Substitutions in a nanobody against the molybdopterin synthase sulfur carrier subunit

The target, the molybdopterin synthase sulfur carrier subunit from the Terrabacteria group: MATIRIPTPMRRYTNGERLITVTAGTLAAAIADLDRRFPGVRERLLDGEGQLHRFVSVFVGEEDVRLLQGLETPVDEQTEISIIPAMAGGGH

The starting nanobody: QVQLVESGGGLVQAGGSLRLSCTASGYTFPFHVMAWYRQAPGKERELVAAITIFGLTDYADSVKGRFTISRDNTKNTVSLQMDSLKPEDTAVYYCNAQIITVRGLVAEHFWGQGTQVTVSS

The predicted pose of the binder on its target:
């Protein structure tokens, strides 16, 4: 089981939880497991073509998955996955 | 101290072009996102265009096809080529840059002081 760290703006979609334990394997499998438990989360992370939204950053440990294998990035039981929305709203 | 300095604003007739430039100092690594926002009098600031460190872009619908964002990661410079300008493009244009903090799960924003773009009929 891997751990997904949920940023504050997304916690309304995970029933307020900030740490979610998910299936190990690939990032794609971890996202599918997250969405199965919290329906609607997938659409916050993936676009209509099944790719990560361009302004949502996903890190495996300290590495952006776009520098790795993207959605096919390996995820094991020691892996910490961090979701960071890069285009948080503008304003004061 | 991160500082962003915009240049290239001014007065132009409708149908004309301008190129905005913004250079960042006080940060030695490339920013994860660089962007242009604009704010017209009496309106909320809106995203115009953004570009990630990986070259992925997004544009407001109102500027798509007319504006082009680009960046130079080695100089921490972002540019906005604005073609076919319209009076509704009149606004103060702000440079924005973002640093991702993985431990805190946040993107920290830095803003320039803005440059005026005025498009006359």

The site combined target strands, loops and a helix. The binder's CDR2 lay against target Arg54, Phe55, Asp64, Arg66 and Leu67, while its CDR3 reached target Arg5, Pro7, Phe59, Ser82, Ile84 and Ala86. Residues are numbered sequentially along each chain, not by an antibody scheme.

All structures, and all verdicts on whether binding rose, fell or held, were computed rather than measured. Each mutant was built from and compared with the template, the best design up to that point.

Mutant 1. In the model, Ile51Leu, Leu56Tyr and Leu105Phe appeared to leave the binder far worse at binding the target. Binder Leu56 had rested against target Arg54 and Arg66, and binder Leu105 against target Arg5, Pro7 and Ser82, whereas binder Ile51 only grazed target Phe55. The mutant had no reliable pose, so its contacts were unknown. Rigid aromatic rings may have fitted poorly where the leucines had been.

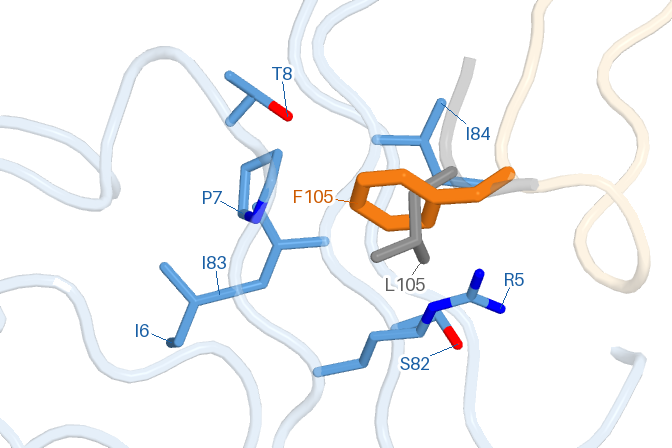
Binder Leu105Phe near target Arg5, Pro7, Ser82 and Ile84, with the old side chain gray, the new one orange and target residues blue. Throughout, dashed lines are the polar contacts of just the one model drawn; the text counts only contacts that most of the models share.

Mutant 2. With Leu56Tyr, Thr57Val and Leu105Trp, predicted affinity decreased sharply. The same two leucines again became aromatic, and no dependable complex emerged. Binder Thr57 had made a backbone hydrogen bond to target Arg54, which valine could in principle keep, so the larger rings were the likelier cause.

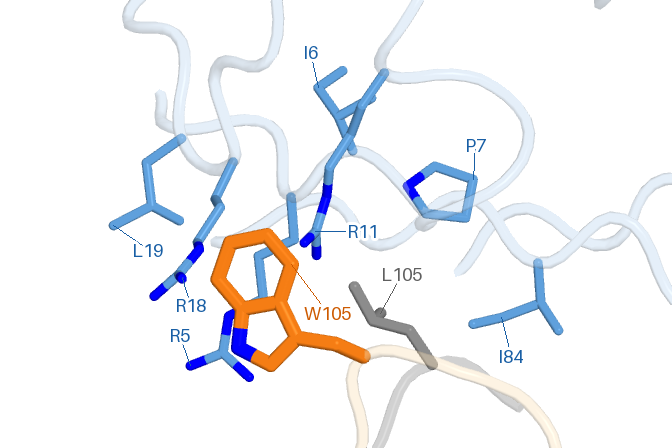
Binder Leu105Trp near target Arg5, Pro7, Arg11 and Ile84.

Mutant 3. The Ala50Tyr, Ile100Leu and His109Trp mutant was predicted to bind far less tightly than the template. Binder Ala50 had sat against target Phe55 and Met87, perhaps with little room for tyrosine. Binder Ile100 had met target Phe59 and Ile84, while binder His109 only brushed target Ala86 and Ala88. The mutant could not be placed with confidence, and no single substitution could be blamed.

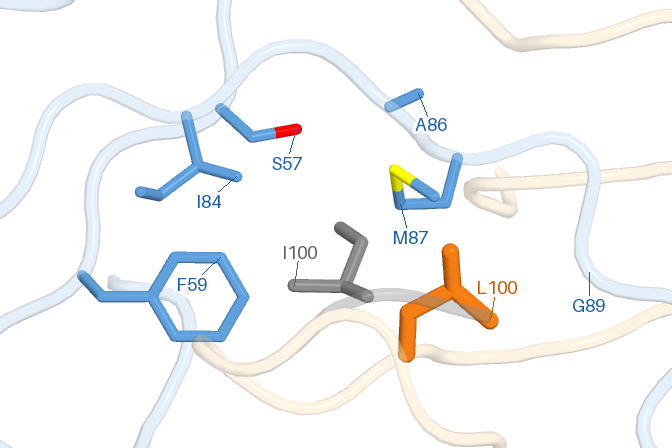
Binder Ile100Leu near target Ser57, Phe59, Ile84 and Ala86.

Mutant 4. For Ala50Ser with Ile51Glu, the computed outcome was much looser binding. Serine brought a hydroxyl to the nonpolar contact with target Phe55 and Met87. Binder Ile51 had hardly met the target, but this position usually points into an antibody's core, where a charge could disturb CDR2. Both explanations were inferences, since the pose was uncertain.

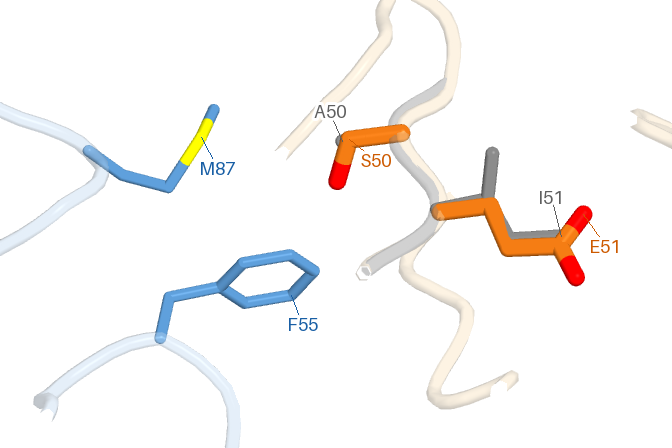
Binder Ala50Ser and Ile51Glu, laid onto the template's pose, near target Phe55 and Met87.

Mutant 5. Leu56Met and Thr101Ile were evaluated together, and the binder was expected to bind much more weakly. Methionine is hydrophobic, but it lacks the branched shape that binder Leu56 had presented to target Arg54 and Arg66. Binder Thr101 had made only glancing contact with target Ile84. No convincing pose was found, and the old contacts did not explain so large a loss.

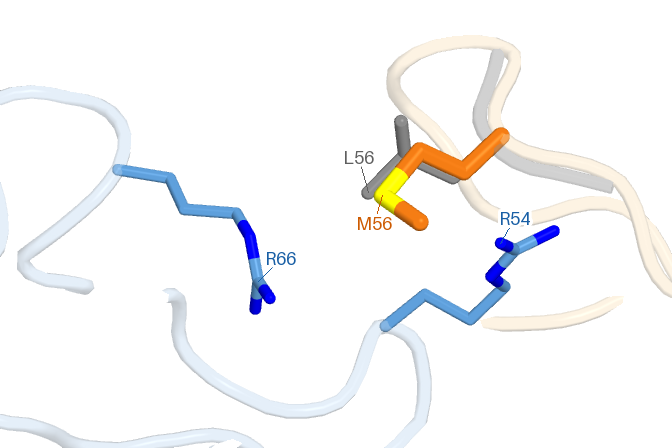
Binder Leu56Met, laid onto the template's pose, near target Arg54 and Arg66.

Mutant 6. Given Phe54Pro, Thr101Met and Leu105Glu, the binder was predicted to hold the target far less strongly. Proline removed the ring that binder Phe54 had set against target Asp64, Arg66 and Leu67, and it restricts the backbone. Glutamate charged the nonpolar contact at binder position 105, while methionine altered a marginal one. The binding mode was unresolved, but losing two packing side chains plausibly accounted for the result.

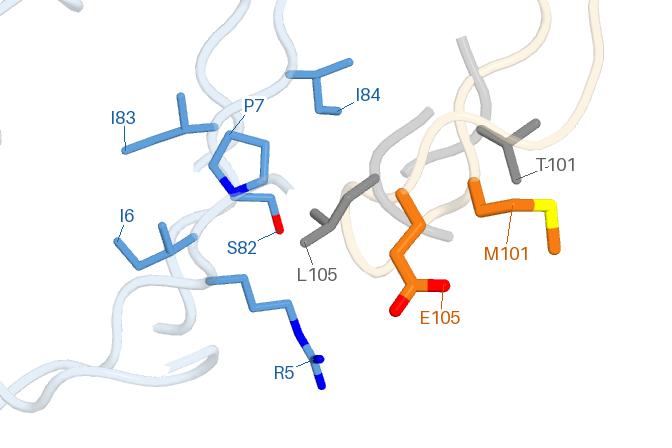
Binder Leu105Glu and Thr101Met near target Arg5, Pro7, Ser82 and Ile84.

Mutant 7. Phe54Glu, Val102Asp and Leu105Asp appeared to make the modelled binder much poorer at binding. Binder Val102 had lain against target Phe59 and made a backbone hydrogen bond to target Arg5. All three hydrophobic residues became acids, and no trustworthy pose remained. Nearby target arginines might seem to invite negative charge, but carboxylates are costly to strip of water and probably could not replace the packing.

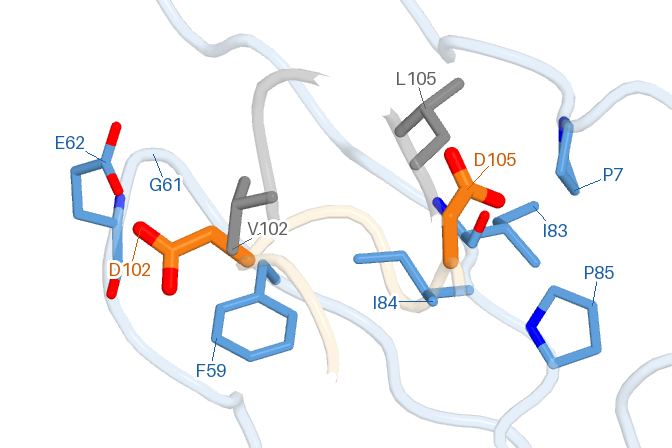
Binder Val102Asp and Leu105Asp, laid onto the template's pose, near target Pro7, Phe59, Glu62 and Ile84.

Mutant 8. The computed affinity of the Thr57Asp and Val106Leu mutant fell steeply. Binder Thr57 had bonded to target Arg54 through its backbone, and binder Val106 had scarcely reached target Ile84. These contacts offered no clear explanation, and the new pose was unreliable. Both substitutions removed β-branching, which may have helped hold the loops in shape.

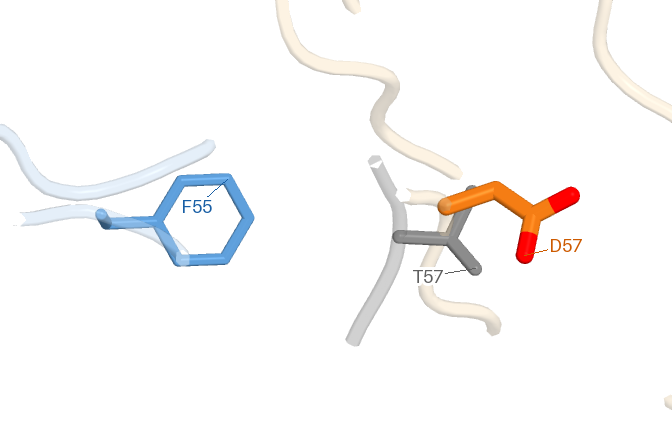
Binder Thr57Asp near target Phe55.

Mutant 9. Together, Phe29Ser and Thr52Asn gave a binder expected to bind more tightly than the template. Binder Asn52 kept threonine's packing against target Phe55 and added a hydrogen bond to the backbone of target Arg54. Binder position 29 had no lasting target contact before or after. The new bond was therefore the likelier source of the gain, although neither substitution was tested alone. Both were carried forward in the new template.

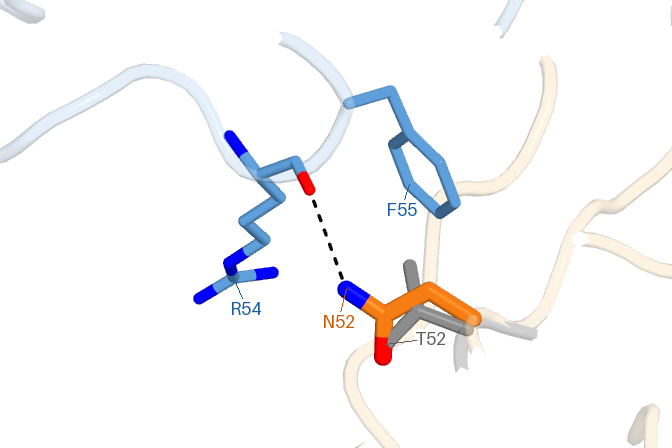
Binder Thr52Asn near target Arg54 and Phe55.

Mutant 10. For Asp58Arg, Ile100Lys and Ala107Pro, the prediction was far looser binding than the template's. Binder Asp58 had leaned on target Phe55, and binder Ala107 on target Ala86. Arginine added bulk and reversed a charge, proline constrained CDR3, and lysine put a charge where isoleucine had met target Phe59 and Ile84. Any of these could explain why the model found no settled pose.

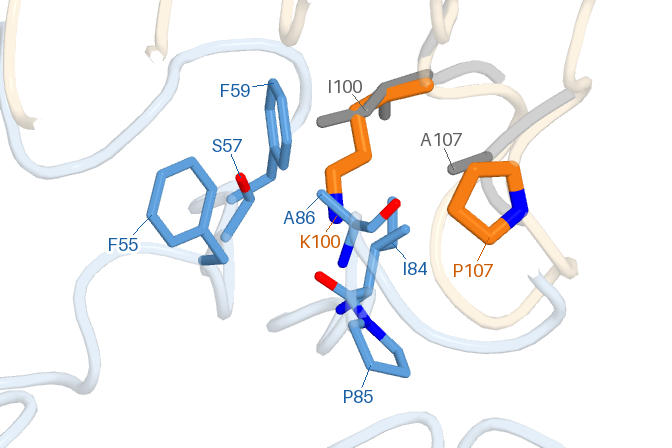
Binder Ile100Lys and Ala107Pro, laid onto the template's pose, near target Phe59, Ile84 and Ala86.

Mutant 11. Thr57Ile, Asp58Gly and Gln98Val were evaluated next, and the binder was predicted to bind far more strongly. Binder Ile57 preserved the backbone hydrogen bond to target Arg54. Binder Gly58 only skimmed target Phe55, and binder Val98 gave up glutamine's hydrogen bond to the backbone of target Ala86. Target Ile84 now packed against binder Leu105 and no longer against binder Val102. The contacts did not readily explain the gain, though removing polar groups near hydrophobic surface may have helped. This mutant became the template, with all three substitutions retained.

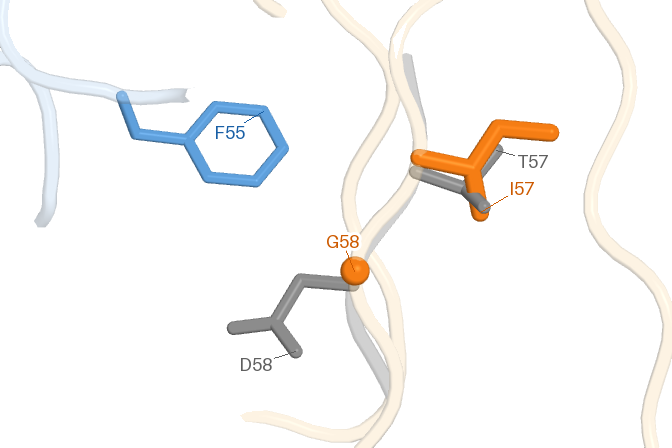
Binder Thr57Ile and Asp58Gly near target Phe55.

Mutant 12. With Leu56Phe, Arg103Ala and Ala107His, the binder was expected to bind much less strongly. An aromatic ring again replaced the leucine beside target Arg54 and Arg66. Binder Arg103 had bonded to target Arg5 through its backbone, which alanine need not prevent. Histidine enlarged a residue lying just within reach of target Ile84, Pro85 and Ala86. Crowding was plausible, but there was no firm pose to confirm it.

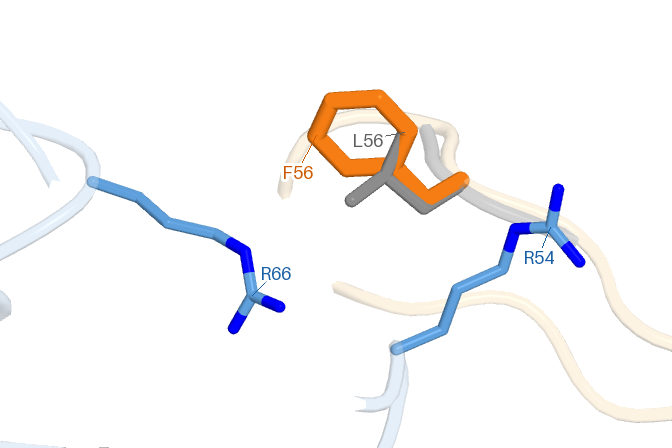
Binder Leu56Phe, laid onto the template's pose, near target Arg54 and Arg66.

Mutant 13. In the model, Leu105Asn and His109Gln seemed to leave binding greatly weakened. In this template, binder Leu105 nestled among target Arg5, Ile6, Pro7, Ser82 and Ile84, and binder His109 lay against target Met87 and Ala88. Asparagine is near leucine in size but polar, and glutamine lacks histidine's flat ring. The mutant was not docked reliably, perhaps because both contacts suffered.

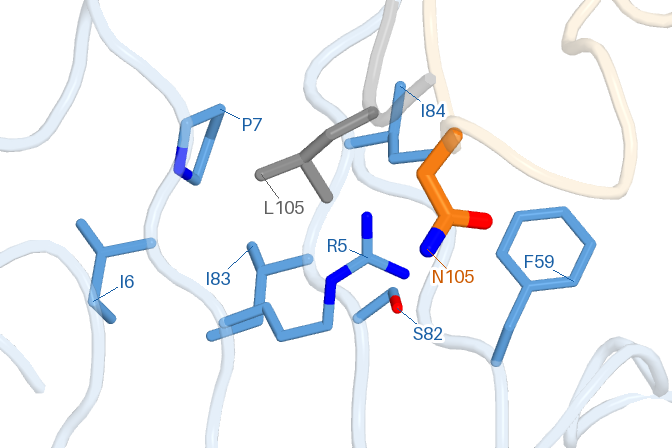
Binder Leu105Asn, laid onto the template's pose, near target Arg5, Ile6, Pro7, Ser82 and Ile84.

Mutant 14. The predicted affinity of the Val33Phe, Gly58Trp and Ala107Tyr mutant dropped greatly. Binder Val33 had packed against target Phe55, with binder Gly58 at that ring's fringe, and binder Ala107 had lightly touched target Ile84 to Ala86. Three small residues became large aromatics, probably more than the interface could accommodate, and no credible pose resulted.

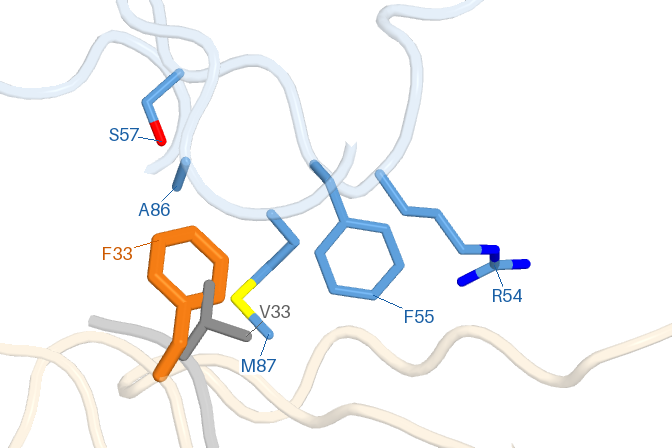
Binder Val33Phe near target Arg54, Phe55, Ser57 and Met87.

Mutant 15. The Leu56Phe and His109Trp mutant was modelled as binding far less tightly than the template. Both substitutions enlarged side chains already in contact, the first with target Arg54 and Arg66, the second with target Met87 and Ala88. The pose was again uncertain. Each had appeared in an earlier weakened mutant, suggesting a poor fit, but neither was isolated.

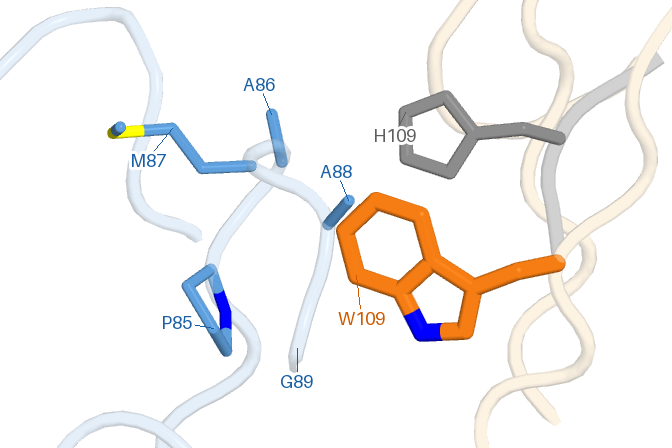
Binder His109Trp near target Ala86, Met87 and Ala88.

Mutant 16. For Asn52Gly, Ile100Val and Leu105Ile, the computed result was much looser binding. Binder Gly52 lost the hydrogen bond to the backbone of target Arg54 and most of the contact with target Phe55. Binder Val100 still met target Phe59 and Ile84. Binder Ile105 kept target Arg5, Ser82 and Ile84 but lost Ile6 and Pro7, suggesting that shape mattered as well as hydrophobicity. Binder His32 regained a hydrogen bond to target Ser57 seen in the starting design, which apparently did not compensate.

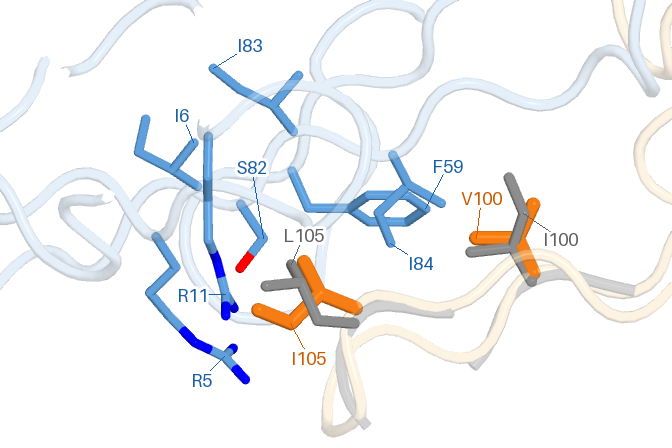
Binder Leu105Ile and Ile100Val near target Arg5, Ile6, Phe59, Ser82 and Ile84.

Mutant 17. Ala50Asn, Phe54Leu and Leu105Pro were evaluated together, and predicted binding was far weaker. Asparagine placed a larger, polar group by target Phe55 and Met87. Leucine offered less flat surface to target Asp64, Arg66 and Leu67, and proline probably could not fill the space between target Pro7 and Ile84. With no secure pose, their separate effects remained unknown.

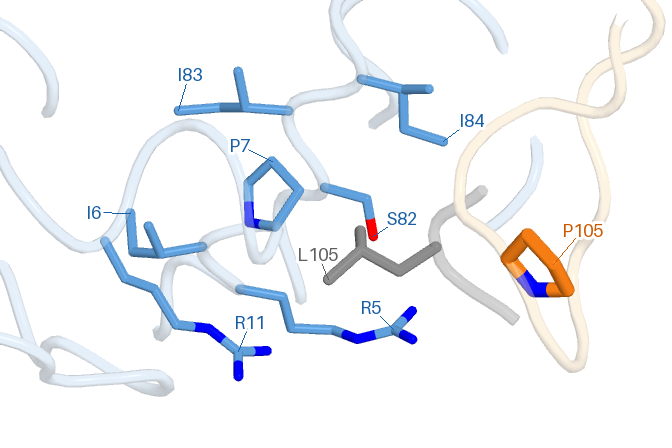
Binder Leu105Pro, laid onto the template's pose, near target Arg5, Pro7, Ser82 and Ile84.

The best design overall was mutant 11, which carried Phe29Ser, Thr52Asn, Thr57Ile, Asp58Gly and Gln98Val. Its interface was modelled with confidence, and it was predicted to bind far better than the starting nanobody.

Its sequence: QVQLVESGGGLVQAGGSLRLSCTASGYTSPFHVMAWYRQAPGKERELVAAINIFGLIGYADSVKGRFTISRDNTKNTVSLQMDSLKPEDTAVYYCNAVIITVRGLVAEHFWGQGTQVTVSS

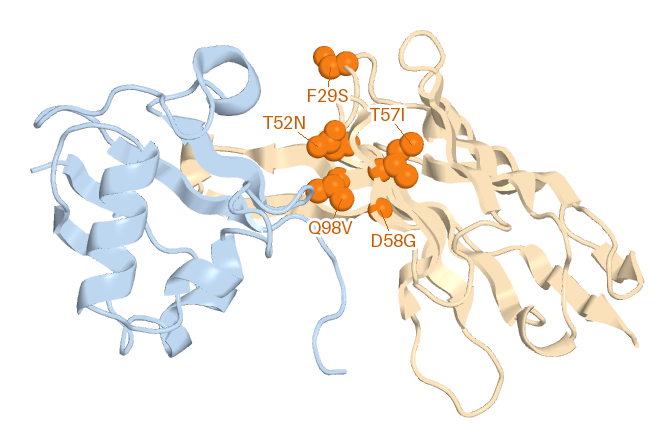
The final complex, with the target pale blue, the binder pale orange and the side chains that differ from the start as orange spheres.

The predictions favored small or medium side chains around target Phe55: binder Val33, Ala50 and Asn52, the last also hydrogen bonding to the backbone of target Arg54. They favored an aromatic ring at binder position 54, against target Asp64, Arg66 and Leu67, and leucine at 56, against target Arg54 and Arg66. Binder Ile57, with its backbone bond to target Arg54, was favored as a set with Gly58 and Val98.

In CDR3, the preference was for branched aliphatic residues: binder Ile100 on target Phe59 and Ile84, binder Val102 on target Phe59 and Glu62, and binder Leu105 between target Arg5, Ile6, Pro7, Ser82 and Ile84. The backbones of binder Val102 and Arg103 bonded to target Arg5. Binder Leu47 and His109 covered target Met87, while binder Tyr37, His109 and Trp111 met target Ala88, with Tyr37 bonding to its backbone.

The predictions disfavored mutants with added aromatic bulk at binder positions 33, 50, 56, 58, 105, 107 or 109, with charges replacing hydrophobic contacts, or with new prolines in the contacting loops. Every mutant that replaced binder Leu56 or Leu105 fared much worse, even when the replacement was similar. Because substitutions always came in groups, these preferences remained inferences about individual positions.